# Fitting a minibinder to the surface of YdfG

The target is YdfG, an NADP-dependent 3-hydroxy acid dehydrogenase from Pseudomonadota: MKTAFISGATSGIGLAFAKQLSAQGYSLILHGRNEAVLATLKEDLPNVVLTLQADLSHPEELRGLIQQLCDYPANIDVAINNAGFGLYGEHLSLNDADIEAMLHLNVTAMTNLTQYFAGRMVRQESGHILNVASTAAYQPQPFLAAYAASKAYVASFSEALAMELKPKNVQVTCLSPGRTDTRFFNFEGSEDKASEAGVFSKKFRASPDGVAALALKALFAGKVREIPFLGNKIYVFLNRILPRNKVLNMYYQAMRNA

The starting design is an 87-residue minibinder: SKNKEKFDKYLDILFDMMKEYGVLDDDADPEEAKEELMEIGNKYLEENDDPVDAFVEFMGYFFAAYGVDPKKVKEETKEAMKKRGLI

Here is the predicted structure of the unmutated complex.
Amino acid sequence: MKTAFISGATSGIGLAFAKQLSAQGYSLILHGRNEAVLATLKEDLPNVVLTLQADLSHPEELRGLIQQLCDYPANIDVAINNAGFGLYGEHLSLNDADIEAMLHLNVTAMTNLTQYFAGRMVRQESGHILNVASTAAYQPQPFLAAYAASKAYVASFSEALAMELKPKNVQVTCLSPGRTDTRFFNFEGSEDKASEAGVFSKKFRASPDGVAALALKALFAGKVREIPFLGNKIYVFLNRILPRNKVLNMYYQAMRNA
Amino acid sequence: SKNKEKFDKYLDILFDMMKEYGVLDDDADPEEAKEELMEIGNKYLEENDDPVDAFVEFMGYFFAAYGVDPKKVKEETKEAMKKRGLI
């Protein structure tokens, strides 16, 4: 029986991953901050073999979680680094501790977990690692400066590591979902200004279940990059080919009028 | 119609460029994706007599979800297409 680790498994895309991998017969190692939800998942899903409660924005809790993973006696075949959050607003108005926590979770914890799983999977001579970035990874974004930069780190790191690990039979996939969950951003009034995003994607809305299904298909196909849904692929492509200064100004004007 | 045929050709060019950029798989099926996009595109074809204008406003649709003014995207997309000889 194969085993999958999922960080941030208690809500959103992480929960969708947990449910879908459970339905595929995986044993699950679930990480989250909410111990009550983890306990519920252990009761509701047939194959939860371990729950790991930790706040990965704290270095000691990250180290403790990695130690628990070291103590797990079986192979880990799939690792999904999904835990993360965003900060929206004028950078000088953001709380320093929140910025530090976000960077530790989105960058440092993801990097350290990937290092651990990659090392383990190279010794197993097999494995799949999925790192969750964002469509924000592909261009600078005023009012999302640190968040977008953290996700650009995830995308660049994951794609480079995918090339290094492919000869060692370890596949790394970078998943870049669009806007799917307003609770992802940790600030008052953080709702996506795009009620038109709801309109744009009502038919093709990036539901957590749909994102997870496309992500797992890409992961097991060994793809280096997956941007779920065609609209998000077009969005990312257009950001790449349009003049950088014009894109920056467009985002500044859009977010400033929020 | 001729405007729908031109719009369909612009979608083909878009998909070829997206594959070249690496955001769309080489084996992606364009027929299903184009049907979905044409459903959205018909709105812009009905609002615009010029299929180029309809297509560049259509491109702005994808930025509106992220709070960007579609009119601004239309201007930049049209200029980029002209510089590349696509129109």

The site centers on a target helix that displays Leu230, Ile234, Tyr235, Phe237 and Leu238. Around this hydrophobic stretch lie positively charged residues, including Arg179, Lys203, Arg225, Arg240 and Lys246. The binder meets them with four helices and their connecting loops. Throughout, residues numbered above 100 belong to the target, and the rest to the binder.

All structures and binding outcomes here are computed predictions, not measurements. Each variant is built on, and compared with, the best design so far, called the template.

## The binder's aromatic rings and the bridge to Lys203

Once Tyr21Trp + Phe62Met is made, the predicted interaction with the target is severely undermined. In the template, Tyr21 on helix 1 rests against Phe237 and Arg240, while Phe62 on helix 3 covers Gly231 and Ile234. The variant cannot be placed reliably on the target, so there are no new contacts to inspect, and either mutation could be responsible.

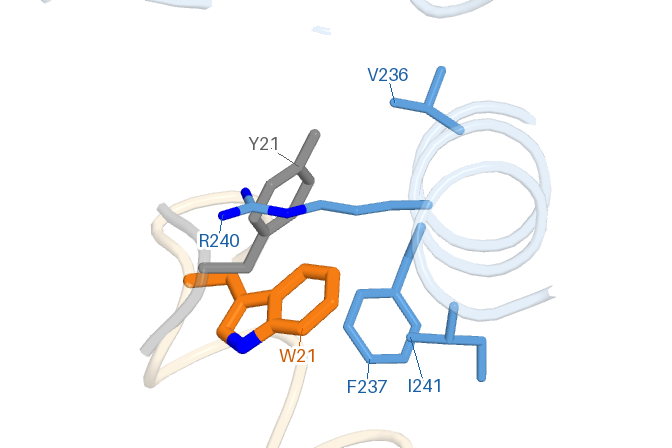
Tyr21Trp, with the old side chain in gray, the new one in orange, and target residues Val236, Phe237, Arg240 and Ile241 in blue. Only one of the repeated predictions is pictured each time, with dashes for its possible hydrogen bonds; a bond that most other predictions lack is treated as absent in the text.

Glu39Tyr + Tyr66Met is flagged for a large predicted loss of affinity. Glu39 on helix 2 gives up its salt bridge to Lys203, and the tyrosine finds no lasting partner. On helix 3, Tyr66 hydrogen-bonds to Thr135 and Asn232 and lies against Arg179 and Tyr235. Methionine touches Tyr235 and Tyr251 but has no hydroxyl to supply those bonds. Both mutations remove polar contacts, and their costs cannot be separated.

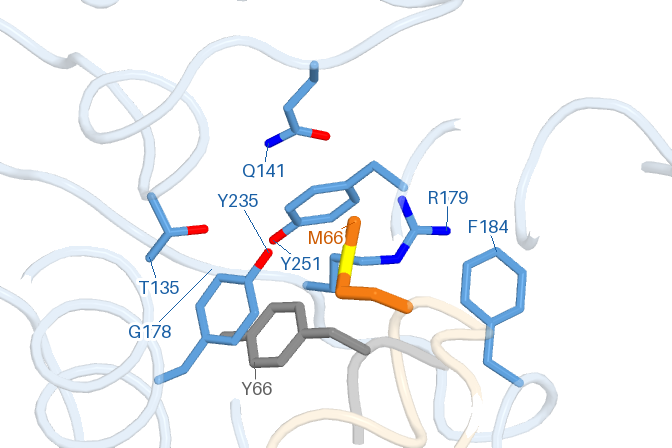
Tyr66Met among target residues including Thr135, Arg179, Tyr235 and Tyr251.

The Tyr66Asp variant, set against the template, is predicted to be a weaker binder. Aspartate forms a salt bridge with Arg179, hydrogen-bonds to Tyr235 and touches Tyr251, but the bonds to Thr135 and Asn232 are again missing. A complementary charge apparently cannot replace a ring that both fills space and holds a hydroxyl far from the backbone.

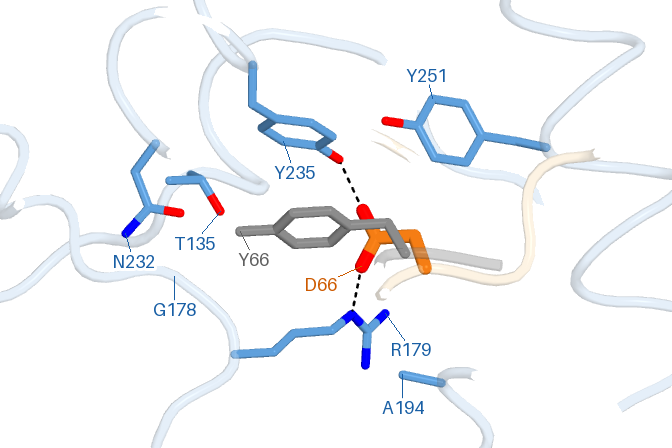
Tyr66Asp with target residues including Thr135, Arg179, Asn232 and Tyr235.

With Glu39Trp as the binder's only change, expected affinity falls sharply. A bulky, neutral ring replaces the carboxylate that pairs with Lys203, and no dependable binding arrangement emerges. Both variants with an aromatic residue here fare badly, which could reflect lost charge, added bulk or both.

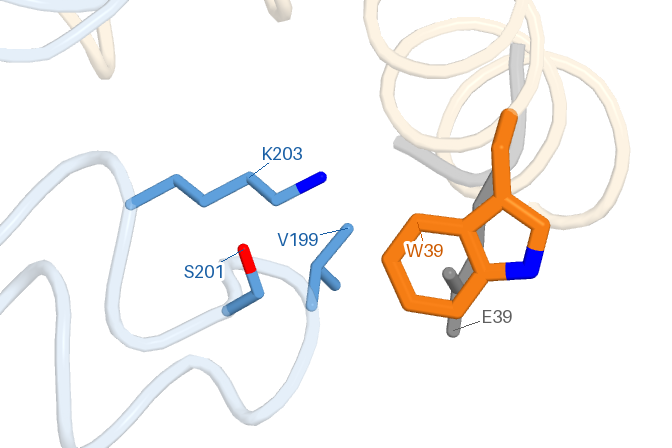
Glu39Trp near the target's Val199, Ser201 and Lys203.

## Around the target's Met250, Phe200 and Ile234

When Lys72Ala is modeled, the complex is stabilized, and this variant becomes the template. Position 72 on helix 4 touches Met250 before and after, so the contacts do not explain the gain. One possibility is that a long, positive side chain is a burden near the target's Lys246.

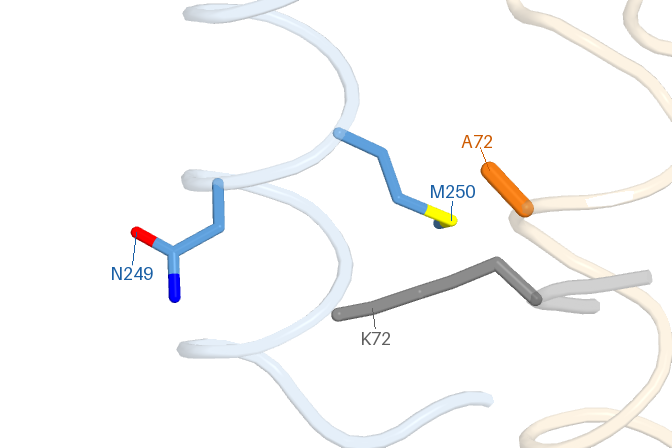
Lys72Ala beside the target's Asn249 and Met250.

Once Leu24Phe + Ala65Arg is introduced, the computed interaction is much weaker. Loop residue 24 trades Lys233 for Leu230. On helix 3, Ala65 sits against Phe200, whereas arginine bonds to that residue's backbone and pairs with Asp192, but also approaches the like-charged Arg205. The binder shifts, and helix 1 loses contacts with Leu230, Lys233 and Ile234. The new polar interactions seem not to repay that disruption.

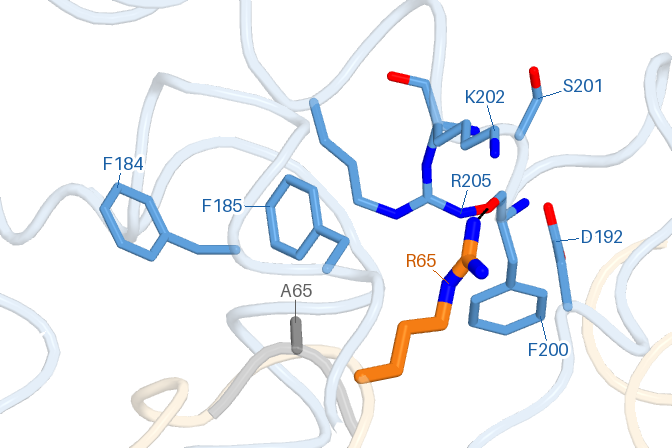
Ala65Arg with target residues including Asp192, Phe200 and Arg205.

The prediction for Met18Tyr + Ile40Leu flags a steep drop in affinity. Met18 on helix 1 nestles among Lys233, Ile234 and Phe237, and Ile40 on helix 2 touches Phe204. A rigid ring may fit poorly where flexible methionine sits, but without a trustworthy model of the bound variant, neither mutation can be singled out.

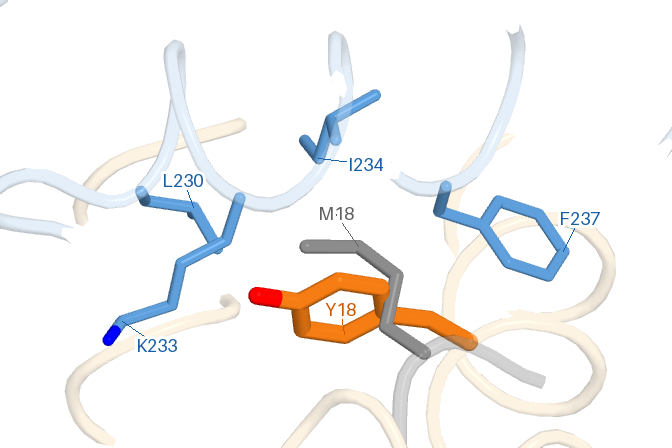
Met18Tyr and the target's Leu230, Lys233, Ile234 and Phe237.

Compared with the template, the Phe62Leu variant is expected to bind far more weakly. Leucine keeps Ile234 and picks up Phe200, but no longer reaches Gly231. Glycine leaves a hollow on a helix surface, and a broad phenyl ring probably covers it better than leucine can. The earlier variant containing Phe62Met is consistent with that reading.

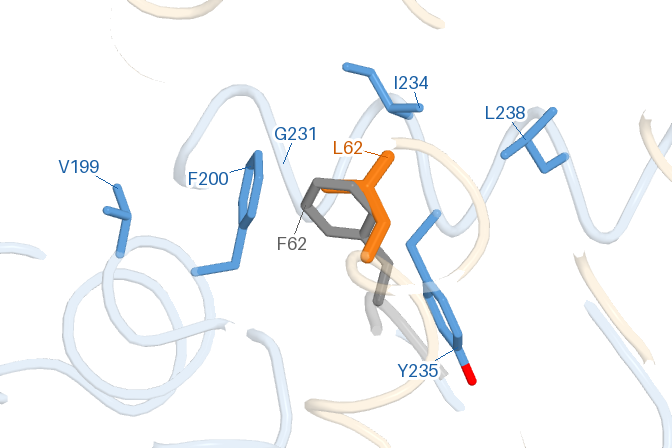
Phe62Leu facing target residues including Phe200, Gly231 and Ile234.

## The binder's loops and neighboring helices

With the binder modified by Val23Glu + Ala33Met, predicted affinity rises, and both mutations join Lys72Ala in the template. In the loop after helix 1, Val23 touches Lys233 and Phe237. Glutamate keeps the Phe237 contact and forms salt bridges with Arg225 and Arg240. On helix 2, methionine settles against Leu230, which alanine only grazes. Some contacts elsewhere go, including Gly22's backbone bond to Arg225, while Glu75 gains a salt bridge to Lys246. Charge pairing and fuller packing are both plausible contributors.

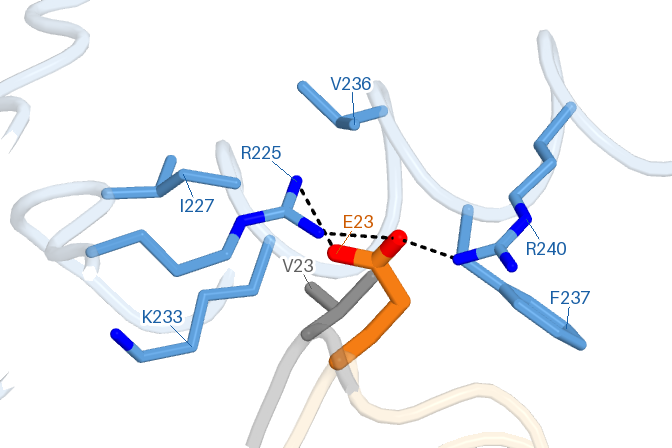
Val23Glu among target residues including Arg225, Phe237 and Arg240.

Modeling Leu14Ala + Asp69Leu leaves the complex greatly destabilized. Leu14 on helix 1 lies across Ile234 and Phe237, while alanine merely brushes Phe237. Loop residue Asp69 hardly reaches Met250, and leucine there makes no consistent contact. The binder also shifts on the target. Lost packing at position 14 looks the likelier cause, though it is not tested alone.

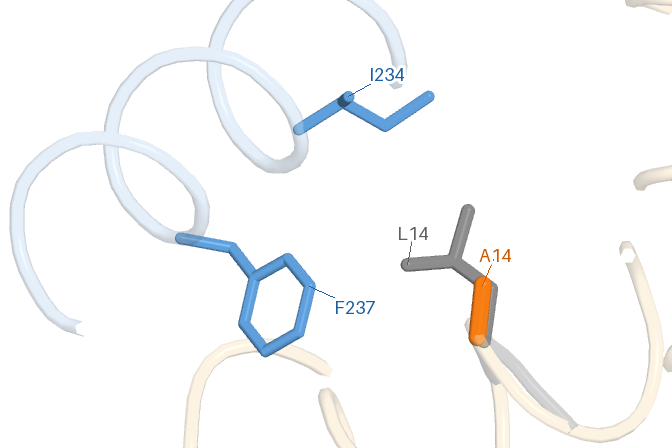
Leu14Ala opposite the target's Ile234 and Phe237.

Once Tyr61Leu + Phe63Ser is in place, the modeled interaction is weakened. Both positions are on helix 3. Leu61 retains tyrosine's contact with Phe200 and adds Glu196 and Ala197. Phe63, however, fits among Tyr235, Leu238, Asn239, Leu242 and Met250, and serine keeps only a glancing touch on Met250. Such a small, polar residue probably leaves this largely hydrophobic pocket underfilled.

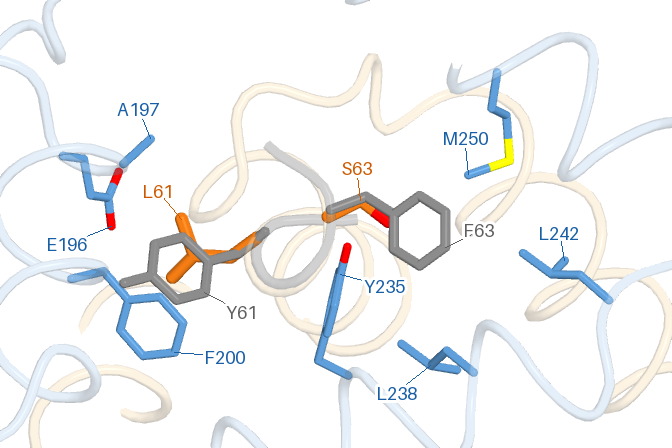
Phe63Ser and Tyr61Leu with target residues including Phe200, Tyr235, Leu238 and Met250.

The Leu37Ile + Glu76Lys variant is predicted to bind about as well as the template, and is not carried forward. On helix 2, isoleucine keeps Phe200 and Leu230 but loses Ile234. On helix 4, the charge reversal removes the salt bridge to Lys246 and leaves contact with Leu242. Either these losses matter little, or new packing elsewhere, Phe15 on Leu230 and Val73 on Leu238, offsets them.

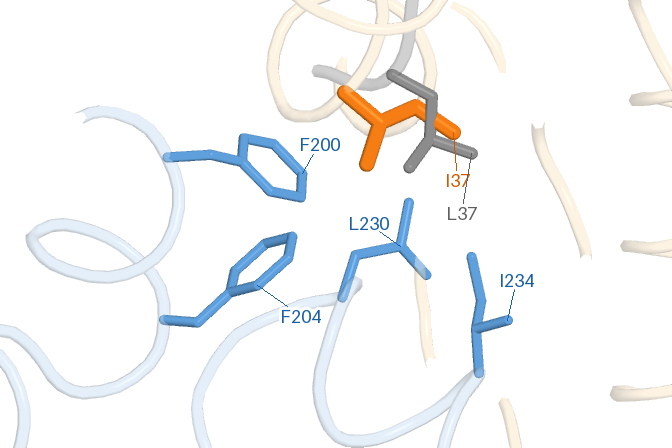
Leu37Ile near the target's Phe200, Phe204, Leu230 and Ile234.

## Along the binder's helix 4

When the binder takes on Thr77Val + Ala80Leu, its computed affinity rises, and the pair enters the template. Neither original residue holds a contact with the target. Leu80 now reaches Ile241, and Val77 just skims Leu242. On helix 3, Tyr61 gains a hydrogen bond to the Phe200 backbone, and Tyr66 regains one to Thr135 that the previous template lacks. Extending the hydrophobic interface may explain the improvement, although those distant bonds could contribute too.

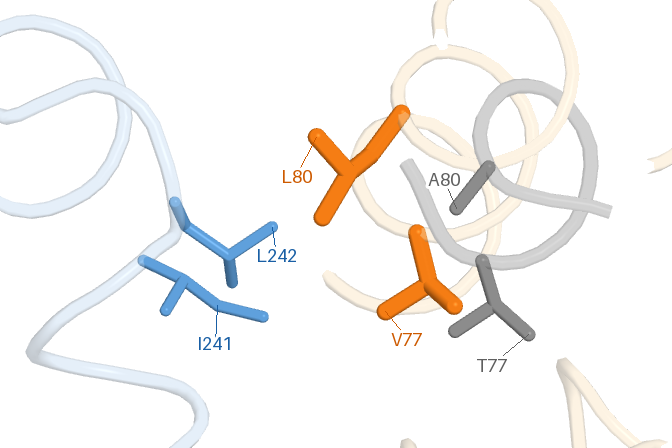
Ala80Leu and Thr77Val beside the target's Ile241 and Leu242.

When Ala72Phe + Glu76Met is modeled, the stability of the complex is essentially unaffected, so the template stays. Phe72 keeps Met250 and adds Gln253. Met76 gives up the salt bridge to Lys246 but lies along Leu242, Lys246, Val247 and Met250. The extra packing may simply balance the lost charge pair.

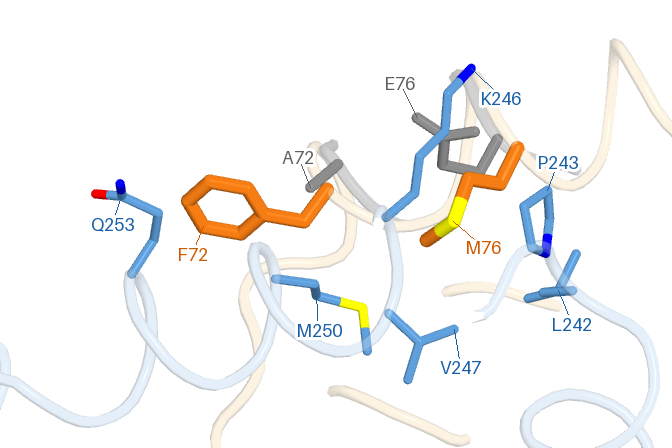
Glu76Met and Ala72Phe with target residues including Leu242, Lys246, Met250 and Gln253.

## Across the target's central helix

Once Leu37Trp + Met59Trp is made, the predicted interaction weakens drastically. Leu37 touches Leu230 and Ile234, whereas tryptophan leaves Ile234 and spreads over Phe200, Lys203, Leu230 and Gly231. On helix 3, Trp59 meets Leu238 just as methionine does. Tyr61 loses its bond to Phe200, and Tyr66 its packing against Thr135, suggesting that one or both large rings disturb the surrounding fit.

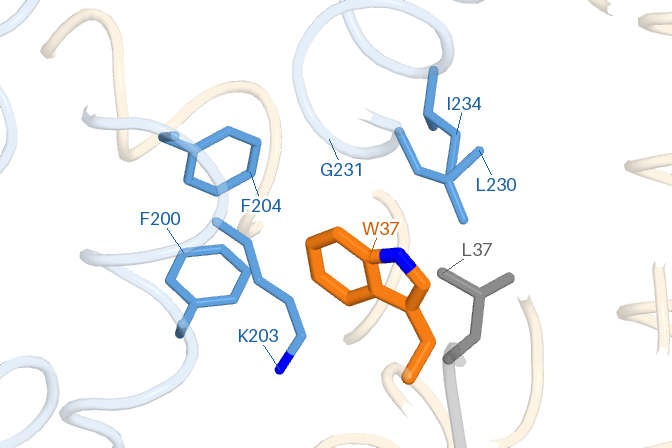
Leu37Trp among target residues including Phe200, Lys203, Leu230 and Ile234.

Met18Arg + Phe63Leu draws a flag for a major loss of predicted affinity. Arg18 keeps Phe237 but loses Ile234 and Lys233, whose positive charge may repel it. Leu63 holds Tyr235 and Leu238 but falls short of Asn239. Elsewhere, Leu14 lets go of Ile234, and Asp25 loses its salt bridge to Lys223. Both positions appear to suit their original residues, though neither is ever mutated alone.

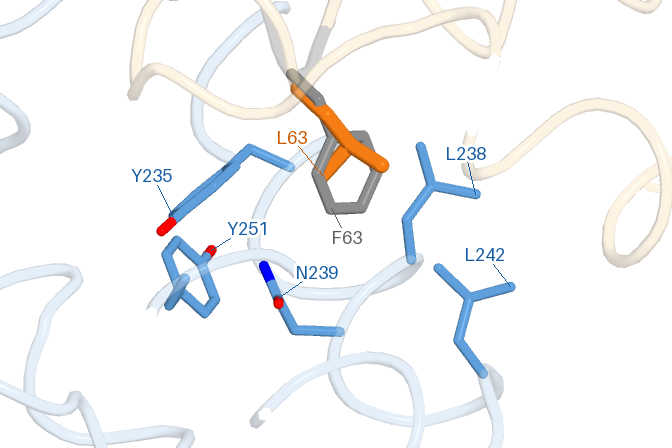
Phe63Leu with target residues including Tyr235, Leu238 and Asn239.

## The interface as a whole

The best design carries Val23Glu + Ala33Met + Lys72Ala + Thr77Val + Ala80Leu and is predicted to bind far better than the starting design: SKNKEKFDKYLDILFDMMKEYGELDDDADPEEMKEELMEIGNKYLEENDDPVDAFVEFMGYFFAAYGVDPKAVKEEVKELMKKRGLI

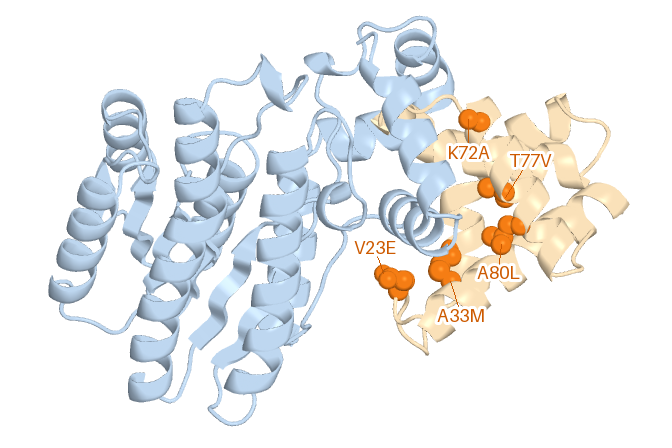
The final complex, with the target in pale blue, the binder in pale orange and the side chains that differ from the start as orange spheres.

The predictions favor a closely fitted hydrophobic cover for the target's central helix. In the confidently modeled final interface, Leu14 and Met18 lie over Ile234 and Phe237, Tyr21 adds to the Phe237 contact, and Leu37 spans Leu230 and Ile234. Helix 3 supplies Phe62 over Gly231, Phe63 beside Tyr235 and Leu238, and Tyr66 bonding to Thr135 and Asn232. The evidence for keeping a ring is most direct at 62 and 66, where single mutations test it.

Around that core, the predictions favor acidic residues facing the target's positive charges, notably Glu23 by Arg225 and Arg240. Glutamate is also preferred to an aromatic residue at 39, although its salt bridge is not among the final contacts. At the edges, the favored design has alanine in place of lysine at 72, and longer hydrophobic side chains at 33 and 80, each introduced as half of a pair. Position 76 appears tolerant.

The changes to avoid, according to these models, are shrinking the core's hydrophobic side chains, crowding it with larger rings, and placing arginine near the target's own positive charges. New contacts appear to help most when they extend the interface and leave the fit of its core intact.